Mutating a nanobody against a PqqD family protein

An aspartate sits on a helix of this PqqD family protein from Bacillales, offering a charged hydrogen-bond acceptor beside a patch of phenylalanines. This is the site the nanobody is modelled to cover. All structures and effects on binding here are computed predictions, not measurements.

Target sequence: MEATIYKHDINFRVRNIANQKILLGNGEAFQLNETGYLIWESIDGTKDLKTILGIIMDSYESTEEVAKNDLINFINFLLEIKAIKEV

Starting nanobody: QVQLQESGGGLVQPGGSLRLSCAASGDISSLNRLGWYRQSPGKQRELVATILNGGVLFHVYSVKGRFTISRENAKNAWYLQMNSLKPEDTGVYYCHARDSSGEDSWGQGTQVTVSS

The predicted pose of the binder on its target:
């Protein structure tokens, strides 16, 4: 799991609309908070989940376990809506 | 298997506000996802908002940012604050949780009706 690399699906993008980060694709639109956007931007087809976890740990005041759980659960959501795919 | 119960639905005029609550039968700090879904007449159930345990949350984009999800671990509850309600927000709202095993739990639903 930690060595897996994901990339954005071509049909999804994030746009800055009225100072909000909006994930758009396949007829869906979701407003992401800052942490969700940081994860989205870290998914670039080159970083594995271990690397992404390191990046987001600077944003978390809680444990690495909590941050890892959030990362994995958000990745699973993005996979469910087909916003990302495994490289 | 957590049991979930919604409250706070009702009839409201356009522009009004409602706060939905979901009460869980157990500790929500161990749940992987907490969320709200809705089903409008003649449509499929759709995700409205999700909040994760640490810091990630997201909403289906409404043009005005009218809905906000929040949680209170100490009360084993989470909420949907719904402002500037429109008739198209009418539907049955379900709270949702996914546990650490990936199992989904749903509330029974609470009716929200926005009527001019």
């Amino acid at each position: 799991m930690e060595a897996t690399i994901y990339k954005h699906d071509i049909n999804f993008r994030v746009r800055n609309i009225a100072n909000q980060k909006i994930l758009l694709g396949n007829g869906e639109a979701f407003q992401l908070n800052e942490t969700g956007y940081l994860i989205w931007e870290s998914i670039d087809g080159t970083k594995d989940l271990k690397t992404i976890l390191g990046i987001i740990m600077d944003s978390y005041e809680s444990t690495e376990e909590v941050a890892k759980n959030d990362l994995i659960n958000f990745i699973n959501f993005l996979l469910e809506i087909k916003a990302i795919k495994e490289v | 298997q957590v049991q979930l119960q919604e409250s706070g639905g009702g009839l409201v005029q356009p522009g009004g506000s409602l706060r939905l609550s979901c009460a869980a039968s157990g500790d929500i700090s161990s749940l992987n996802r907490l969320g709200w879904y809705r089903q409008s007449p003649g449509k499929q159930r759709e995700l409205v908002a999700t909040i994760l345990n640490g810091g990630v949350l997201f909403h289906v984009y409404s043009v005005k940012g009218r809905f906000t999800i929040s949680r209170e671990n100490a009360k084993n509850a989470w909420y949907l604050q719904m402002n500037s309600l429109k008739p198209e927000d009418t539907g049955v709202y379900y709270c949702h949780a996914r546990d650490s095993s990936g199992e989904d739990s749903w509330g029974q639903g609470t009716q929200v009706t926005v009527s001019s």

Numbering is sequential along each chain and follows no antibody scheme. The aspartate is target D70, which initially hydrogen-bonds to the backbone of binder residues 53 to 56 in CDR2. Binder L57, H59 and Y61 pair backbone to backbone with target N33, Q31 and A29. Binder L47, L52 and F58 cover target F30, F74 and F77, while R33 in CDR1 and R98 in CDR3 form salt bridges with target E80. Each candidate mutates the running best, initially this nanobody, and only improvements carry forward.

The first candidate is F58L, and its predicted affinity is compromised. The CDR2 phenylalanine rests against target L32, F74 and F77, whereas leucine only grazes target Q31 and L32. Several binder contacts with target D70 also disappear, suggesting that a poor fit here loosens the neighbouring loop.

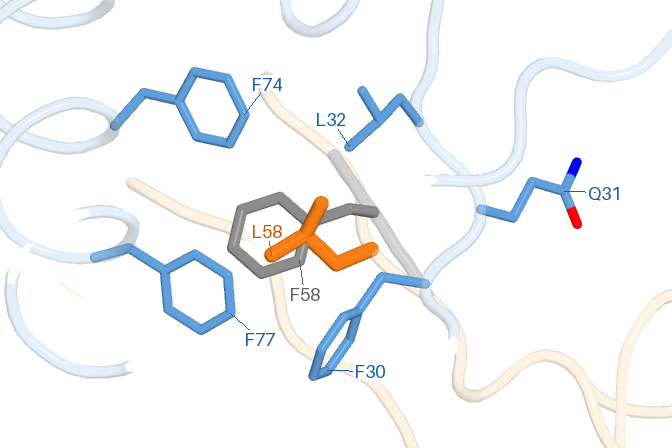
F58L is shown with the old side chain gray, the new one orange, and target F30, Q31, L32, F74 and F77 blue. The close-ups each come from a single predicted structure, whose polar contacts are dashed; some don't hold up in repeat predictions, and the text doesn't count them.

Following G54S+G55T, the modelled complex shows impaired binding. Serine keeps a hydrogen bond to target D70, but threonine finds no stable contact where glycine's backbone bonded to target N33 and D70. The nanobody shifts, and its N53 also loses its bond to the aspartate.

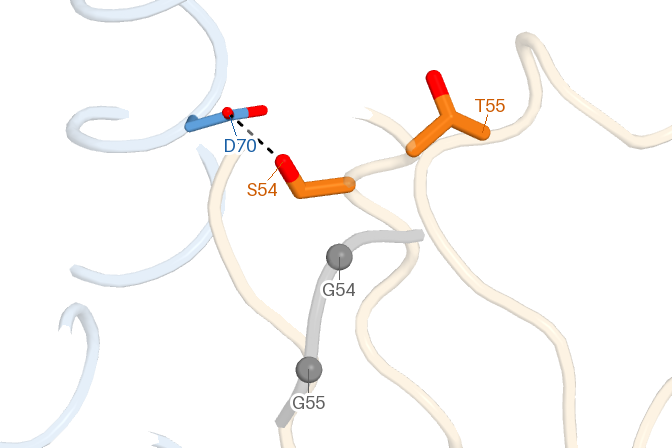
G54S+G55T is shown by target D70, with the old binder laid onto the new pose.

With N53G in place, predicted binding falls sharply. Glycine merely brushes target D70 and N73, binder positions 53 and 54 lose their backbone bonds to the aspartate, and the nanobody shifts. In this sequence, a third consecutive glycine may leave the loop too flexible.

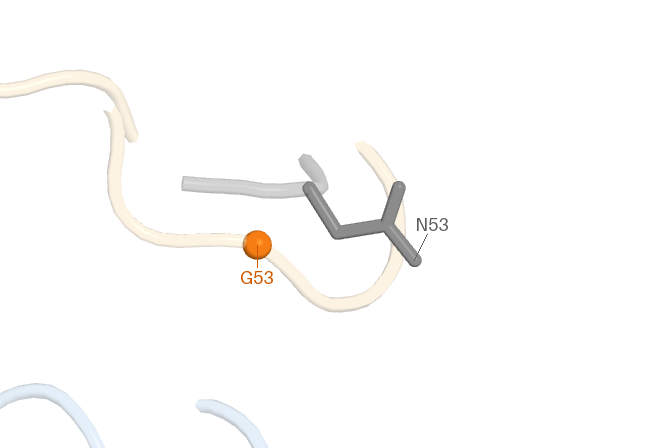
N53G is shown with the old binder laid onto the new pose.

The L52N+R98S variant's affinity is expected to sink far below the running best. These mutations remove a CDR2 leucine lying against target D70, N73 and F74, along with the CDR3 salt bridge to target E80. The variant cannot be placed reliably, and either loss could be responsible.

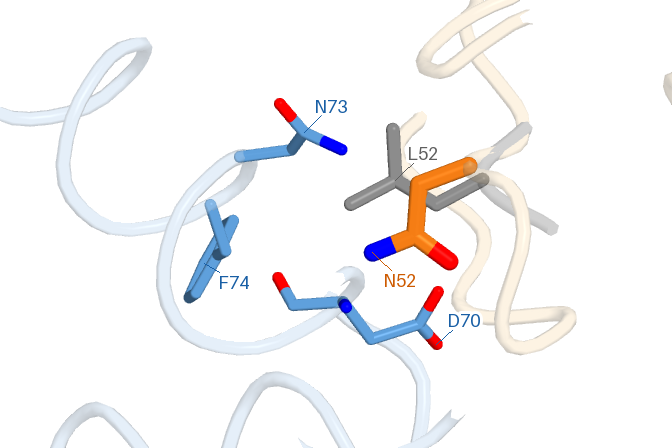
L52N is shown near target D70, N73 and F74, with the variant laid onto the earlier pose.

Predicted binding by the R33K+N53Y variant trails that of the running best. Tyrosine keeps the backbone bond to target D70 and reaches target V66. Lysine, though still positive, loses arginine's contact with target F77, and both salt bridges to target E80 vanish. Charge alone may be insufficient at position 33.

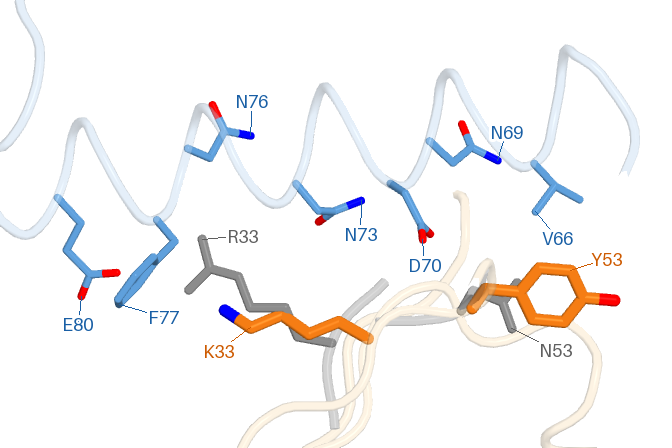
R33K+N53Y is shown with target V66, D70, N73, F77 and E80.

Computed affinity for G54L+L57V is severely compromised. The original residues hydrogen-bond through their backbones to target D70 and N33, respectively. The variant has no dependable placement, so its contacts cannot show which mutation does the harm.

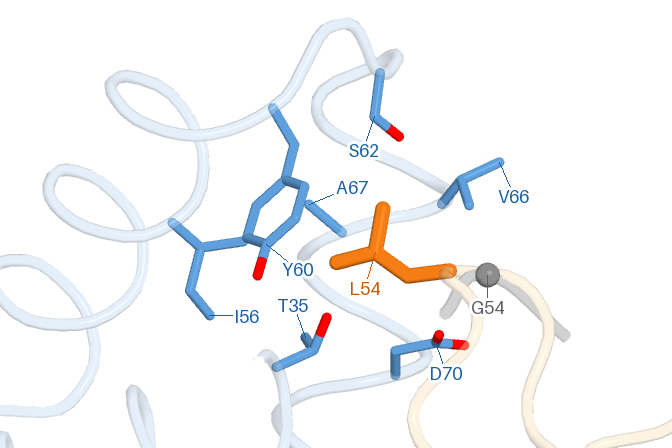
G54L is shown with target T35, Y60, V66 and D70.

Following L57R+F58I, the modelled complex shows improved binding, and this becomes the running best. Arginine preserves leucine's contacts with target N33. Isoleucine keeps target L32, F74 and F77 and adds F30. Its branching near the backbone may suit this hydrophobic patch better than leucine's shape did, although neither mutation is tested alone.

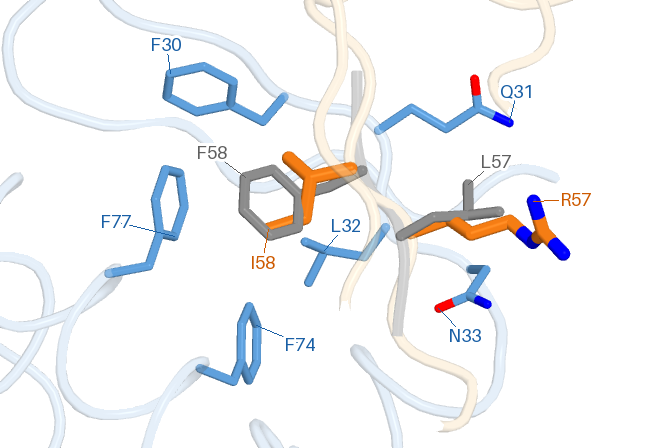
L57R+F58I is shown with target F30, L32, N33, F74 and F77.

With R33T in place, predicted binding falls steeply, and no reliable arrangement emerges. Threonine is short and neutral, so it probably cannot replace an arginine that both lies against target F77 and pairs with target E80.

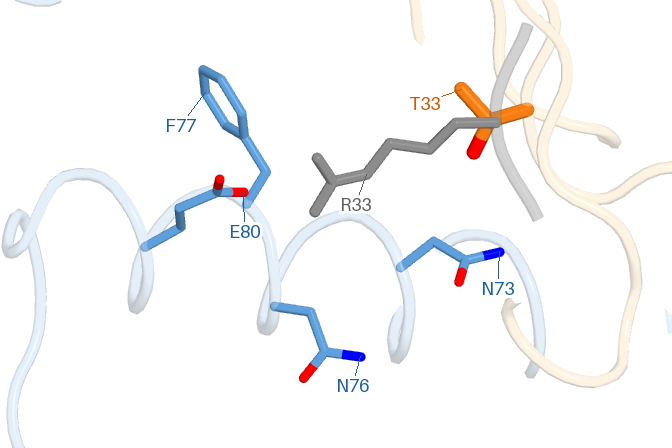
R33T is shown with target N73, N76, F77 and E80.

The G55S variant's affinity is expected to sink far below the running best. Serine retains glycine's backbone bonds and adds a hydrogen bond to target D70. However, binder L52 and N53 lose contacts with that aspartate, and binder N32 loses a bond to target N73. The local gain seems to cost more elsewhere.

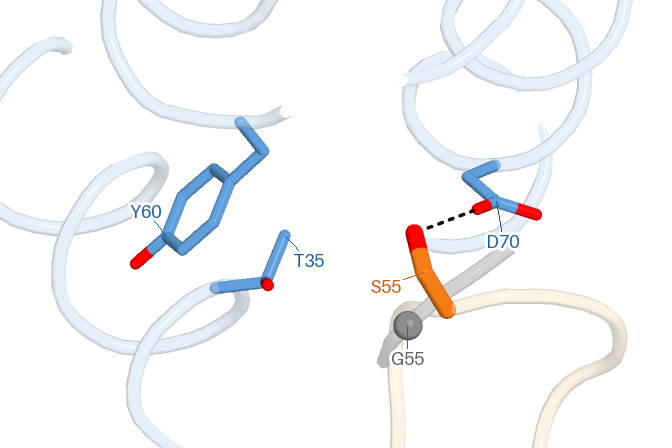
G55S is shown with target T35, Y60 and D70.

Predicted binding by the G54R variant trails the running best by a wide margin. Glycine's backbone bonds to target D70, while the arginine variant has no trustworthy placement. A long side chain may fit this turn poorly, even with an opposite charge nearby.

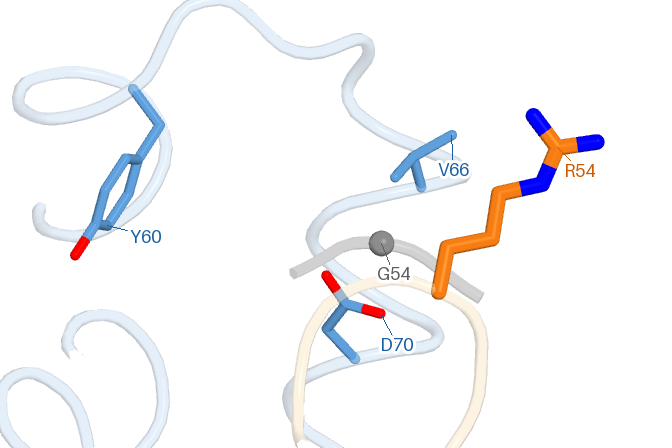
G54R is shown with target Y60, V66 and D70.

For R33Y+I58G, computed affinity is heavily compromised. Tyrosine removes a charge facing target E80, and glycine removes the side chain covering target F30, L32, F74 and F77. Both plausibly matter, but the resulting geometry is uncertain.

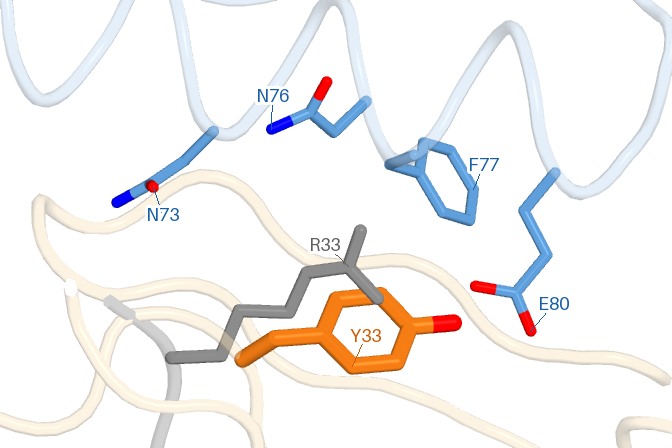
R33Y is shown with target N73, N76, F77 and E80.

Following N32V+V56T, the modelled complex shows greatly impaired binding and no reliable arrangement. Valine cannot reproduce the CDR1 asparagine's side-chain bond to target N73, while threonine puts a hydroxyl where binder V56 nestles among target T35, G36, D70 and F74. Either polarity change could be costly.

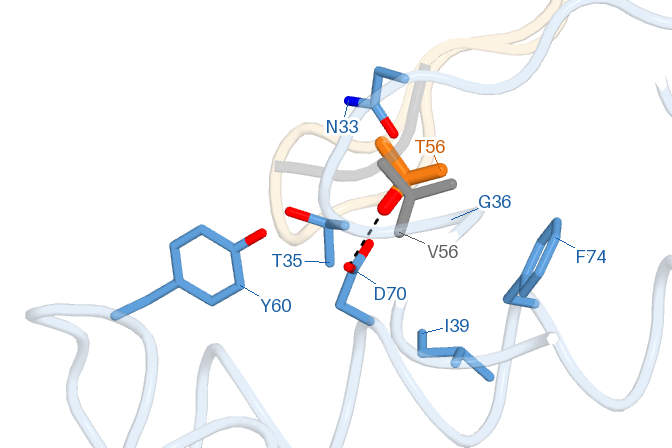
V56T is shown with target T35, G36, I39, D70 and F74.

With N53G+G55T in place, predicted binding rises, and both mutations carry forward. Position 53 gives up its backbone bond to target D70, and binder N32 loses its bonds to target N73. Threonine, however, keeps the backbone bonds at 55 and adds hydrogen bonds to target T35 and D70. Each mutation appeared earlier in a losing candidate. Glycine at 53 may give the loop freedom to seat threonine, though positions 57 and 58 have also changed since then.

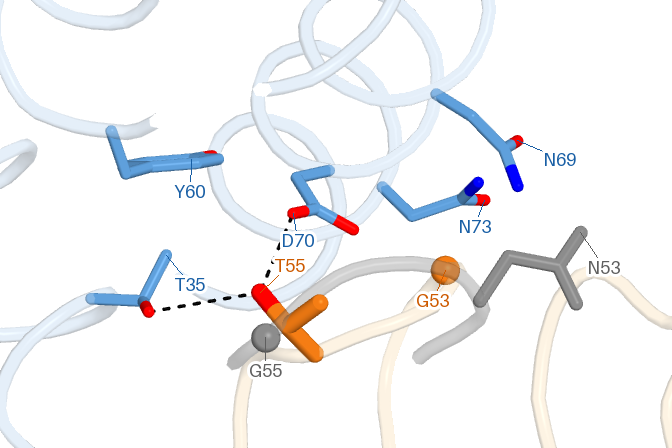
N53G+G55T is shown with target T35, N69, D70 and N73.

The R33H variant's affinity is expected to drop far below the running best. Histidine only skims target N73, losing arginine's contacts with target F77 and E80. Shorter and mostly neutral, it probably lacks both the reach and the charge.

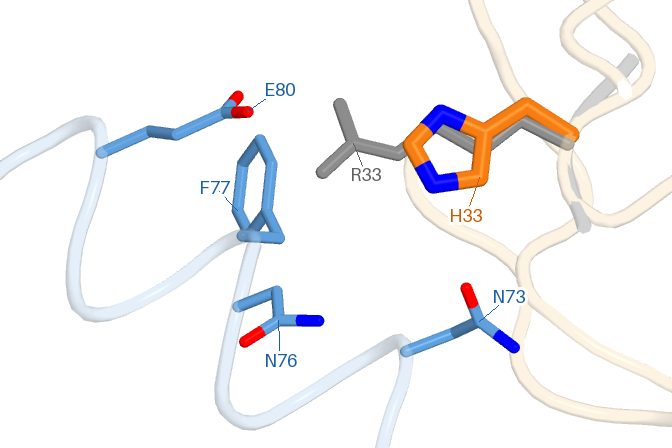
R33H is shown with target N73, N76, F77 and E80.

Predicted binding by the G54P variant resembles that of the running best, so glycine stays. Proline has no backbone NH to donate to target D70, but its compact ring settles against target V66, N69 and D70. The exchange appears roughly even.

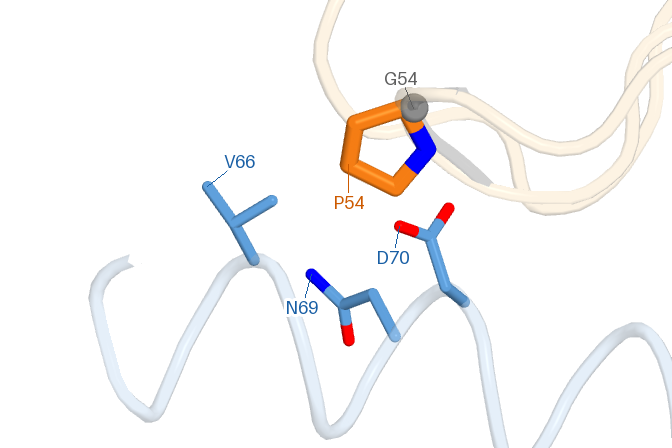
G54P is shown with target V66, N69 and D70.

Computed affinity for T55L+R57H is badly compromised. Histidine maintains the contacts with target N33, whereas leucine touches target T35 but forfeits threonine's side-chain bonds to target T35 and D70. That points toward the missing hydroxyl without isolating it.

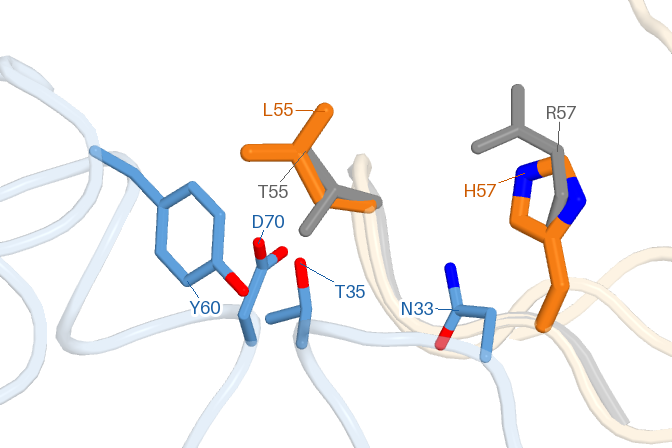
T55L+R57H is shown with target N33, T35, Y60 and D70.

Following R57I, the modelled complex shows improved binding, making this the running best. Isoleucine makes the same backbone bonds and close contact with target N33 as arginine, so the contacts do not explain the gain.

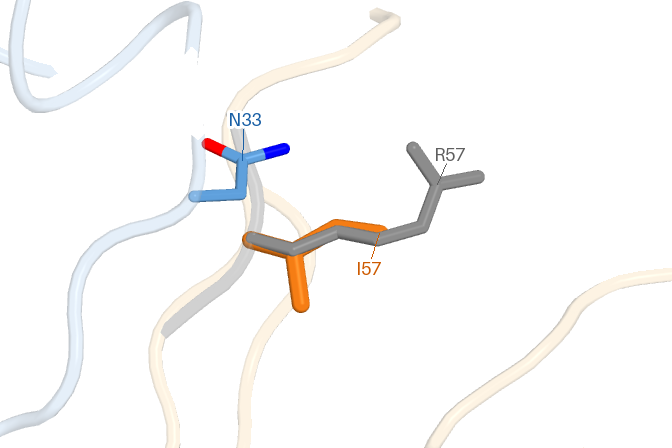
R57I is shown with target N33.

With T55I in place, predicted binding falls sharply. Isoleucine branches like threonine but lacks its hydroxyl. It still touches target T35, yet the hydrogen bonds to target T35 and D70 disappear, and binder V56 loses contact with the aspartate. This single mutation supports a role for threonine's polar group.

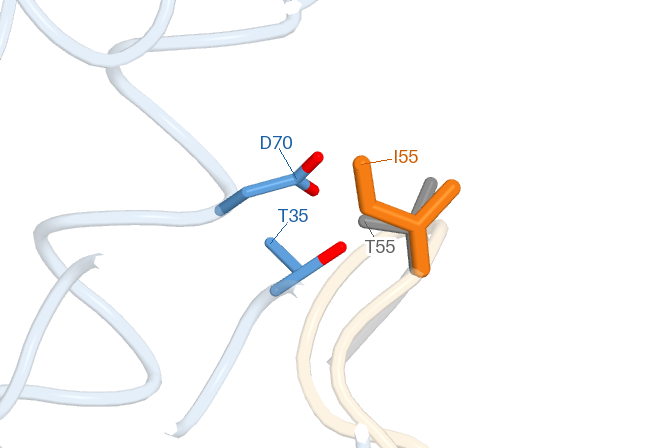
T55I is shown with target T35 and D70.

The R33N+T55V variant's affinity is expected to sink far below the running best. The nanobody sits differently, and asparagine makes no lasting contact in place of arginine's with target F77 and E80. Valine meets target T35, G36 and F74 but no longer bonds to target D70. The two effects cannot be separated.

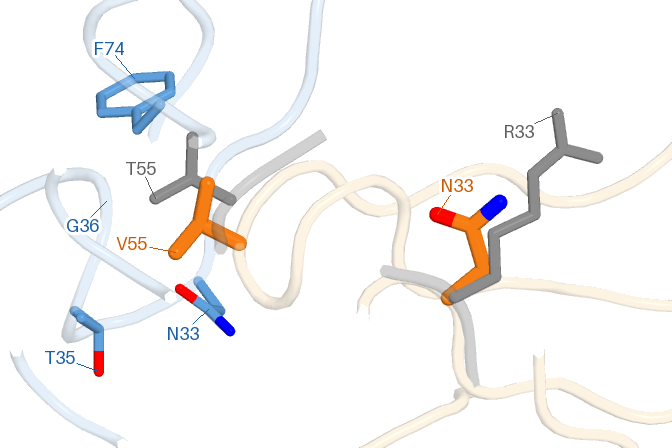
R33N+T55V is shown by target N33, T35, G36 and F74, with the old binder laid onto the new pose.

The best design overall carries N53G+G55T+L57I+F58I. It is predicted to bind far better than the starting nanobody, with a confidently modelled interface.

Final nanobody: QVQLQESGGGLVQPGGSLRLSCAASGDISSLNRLGWYRQSPGKQRELVATILGGTVIIHVYSVKGRFTISRENAKNAWYLQMNSLKPEDTGVYYCHARDSSGEDSWGQGTQVTVSS

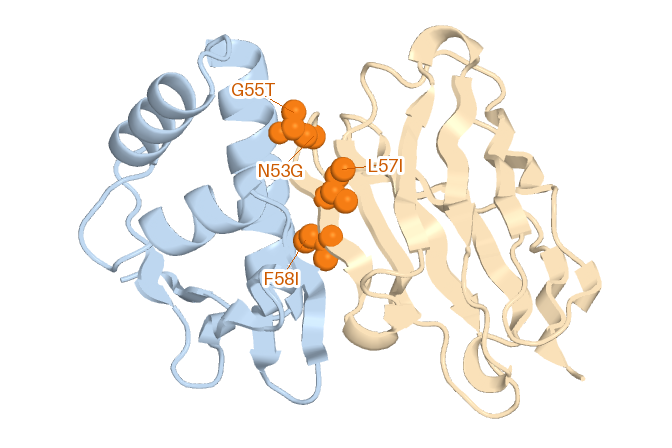
The final complex is shown with the target pale blue, the binder pale orange, and side chains that differ from the start as orange spheres.

Against this target, the predictions favor a CDR2 loop that supplies hydrogen bonds to D70. Threonine at binder position 55 bridges target T35 and D70 when accompanied by glycine at 53, while position 54 accepts glycine or proline. Beside this polar cluster, binder L47, L52, V56 and I58 cover the target's phenylalanines with hydrophobic side chains. Binder positions 57, 59 and 61 maintain the backbone pairing, with isoleucine preferred over arginine at 57. Binder R33 provides both contact with target F77 and a salt bridge to target E80, which binder R98 also engages.

The predictions disfavor replacing binder R33, putting long side chains at 54, using purely hydrophobic ones at 55, or placing leucine at 58. They also favor judging neighbouring loop positions together, since a mutation that fails in one sequence can be part of an improvement in another.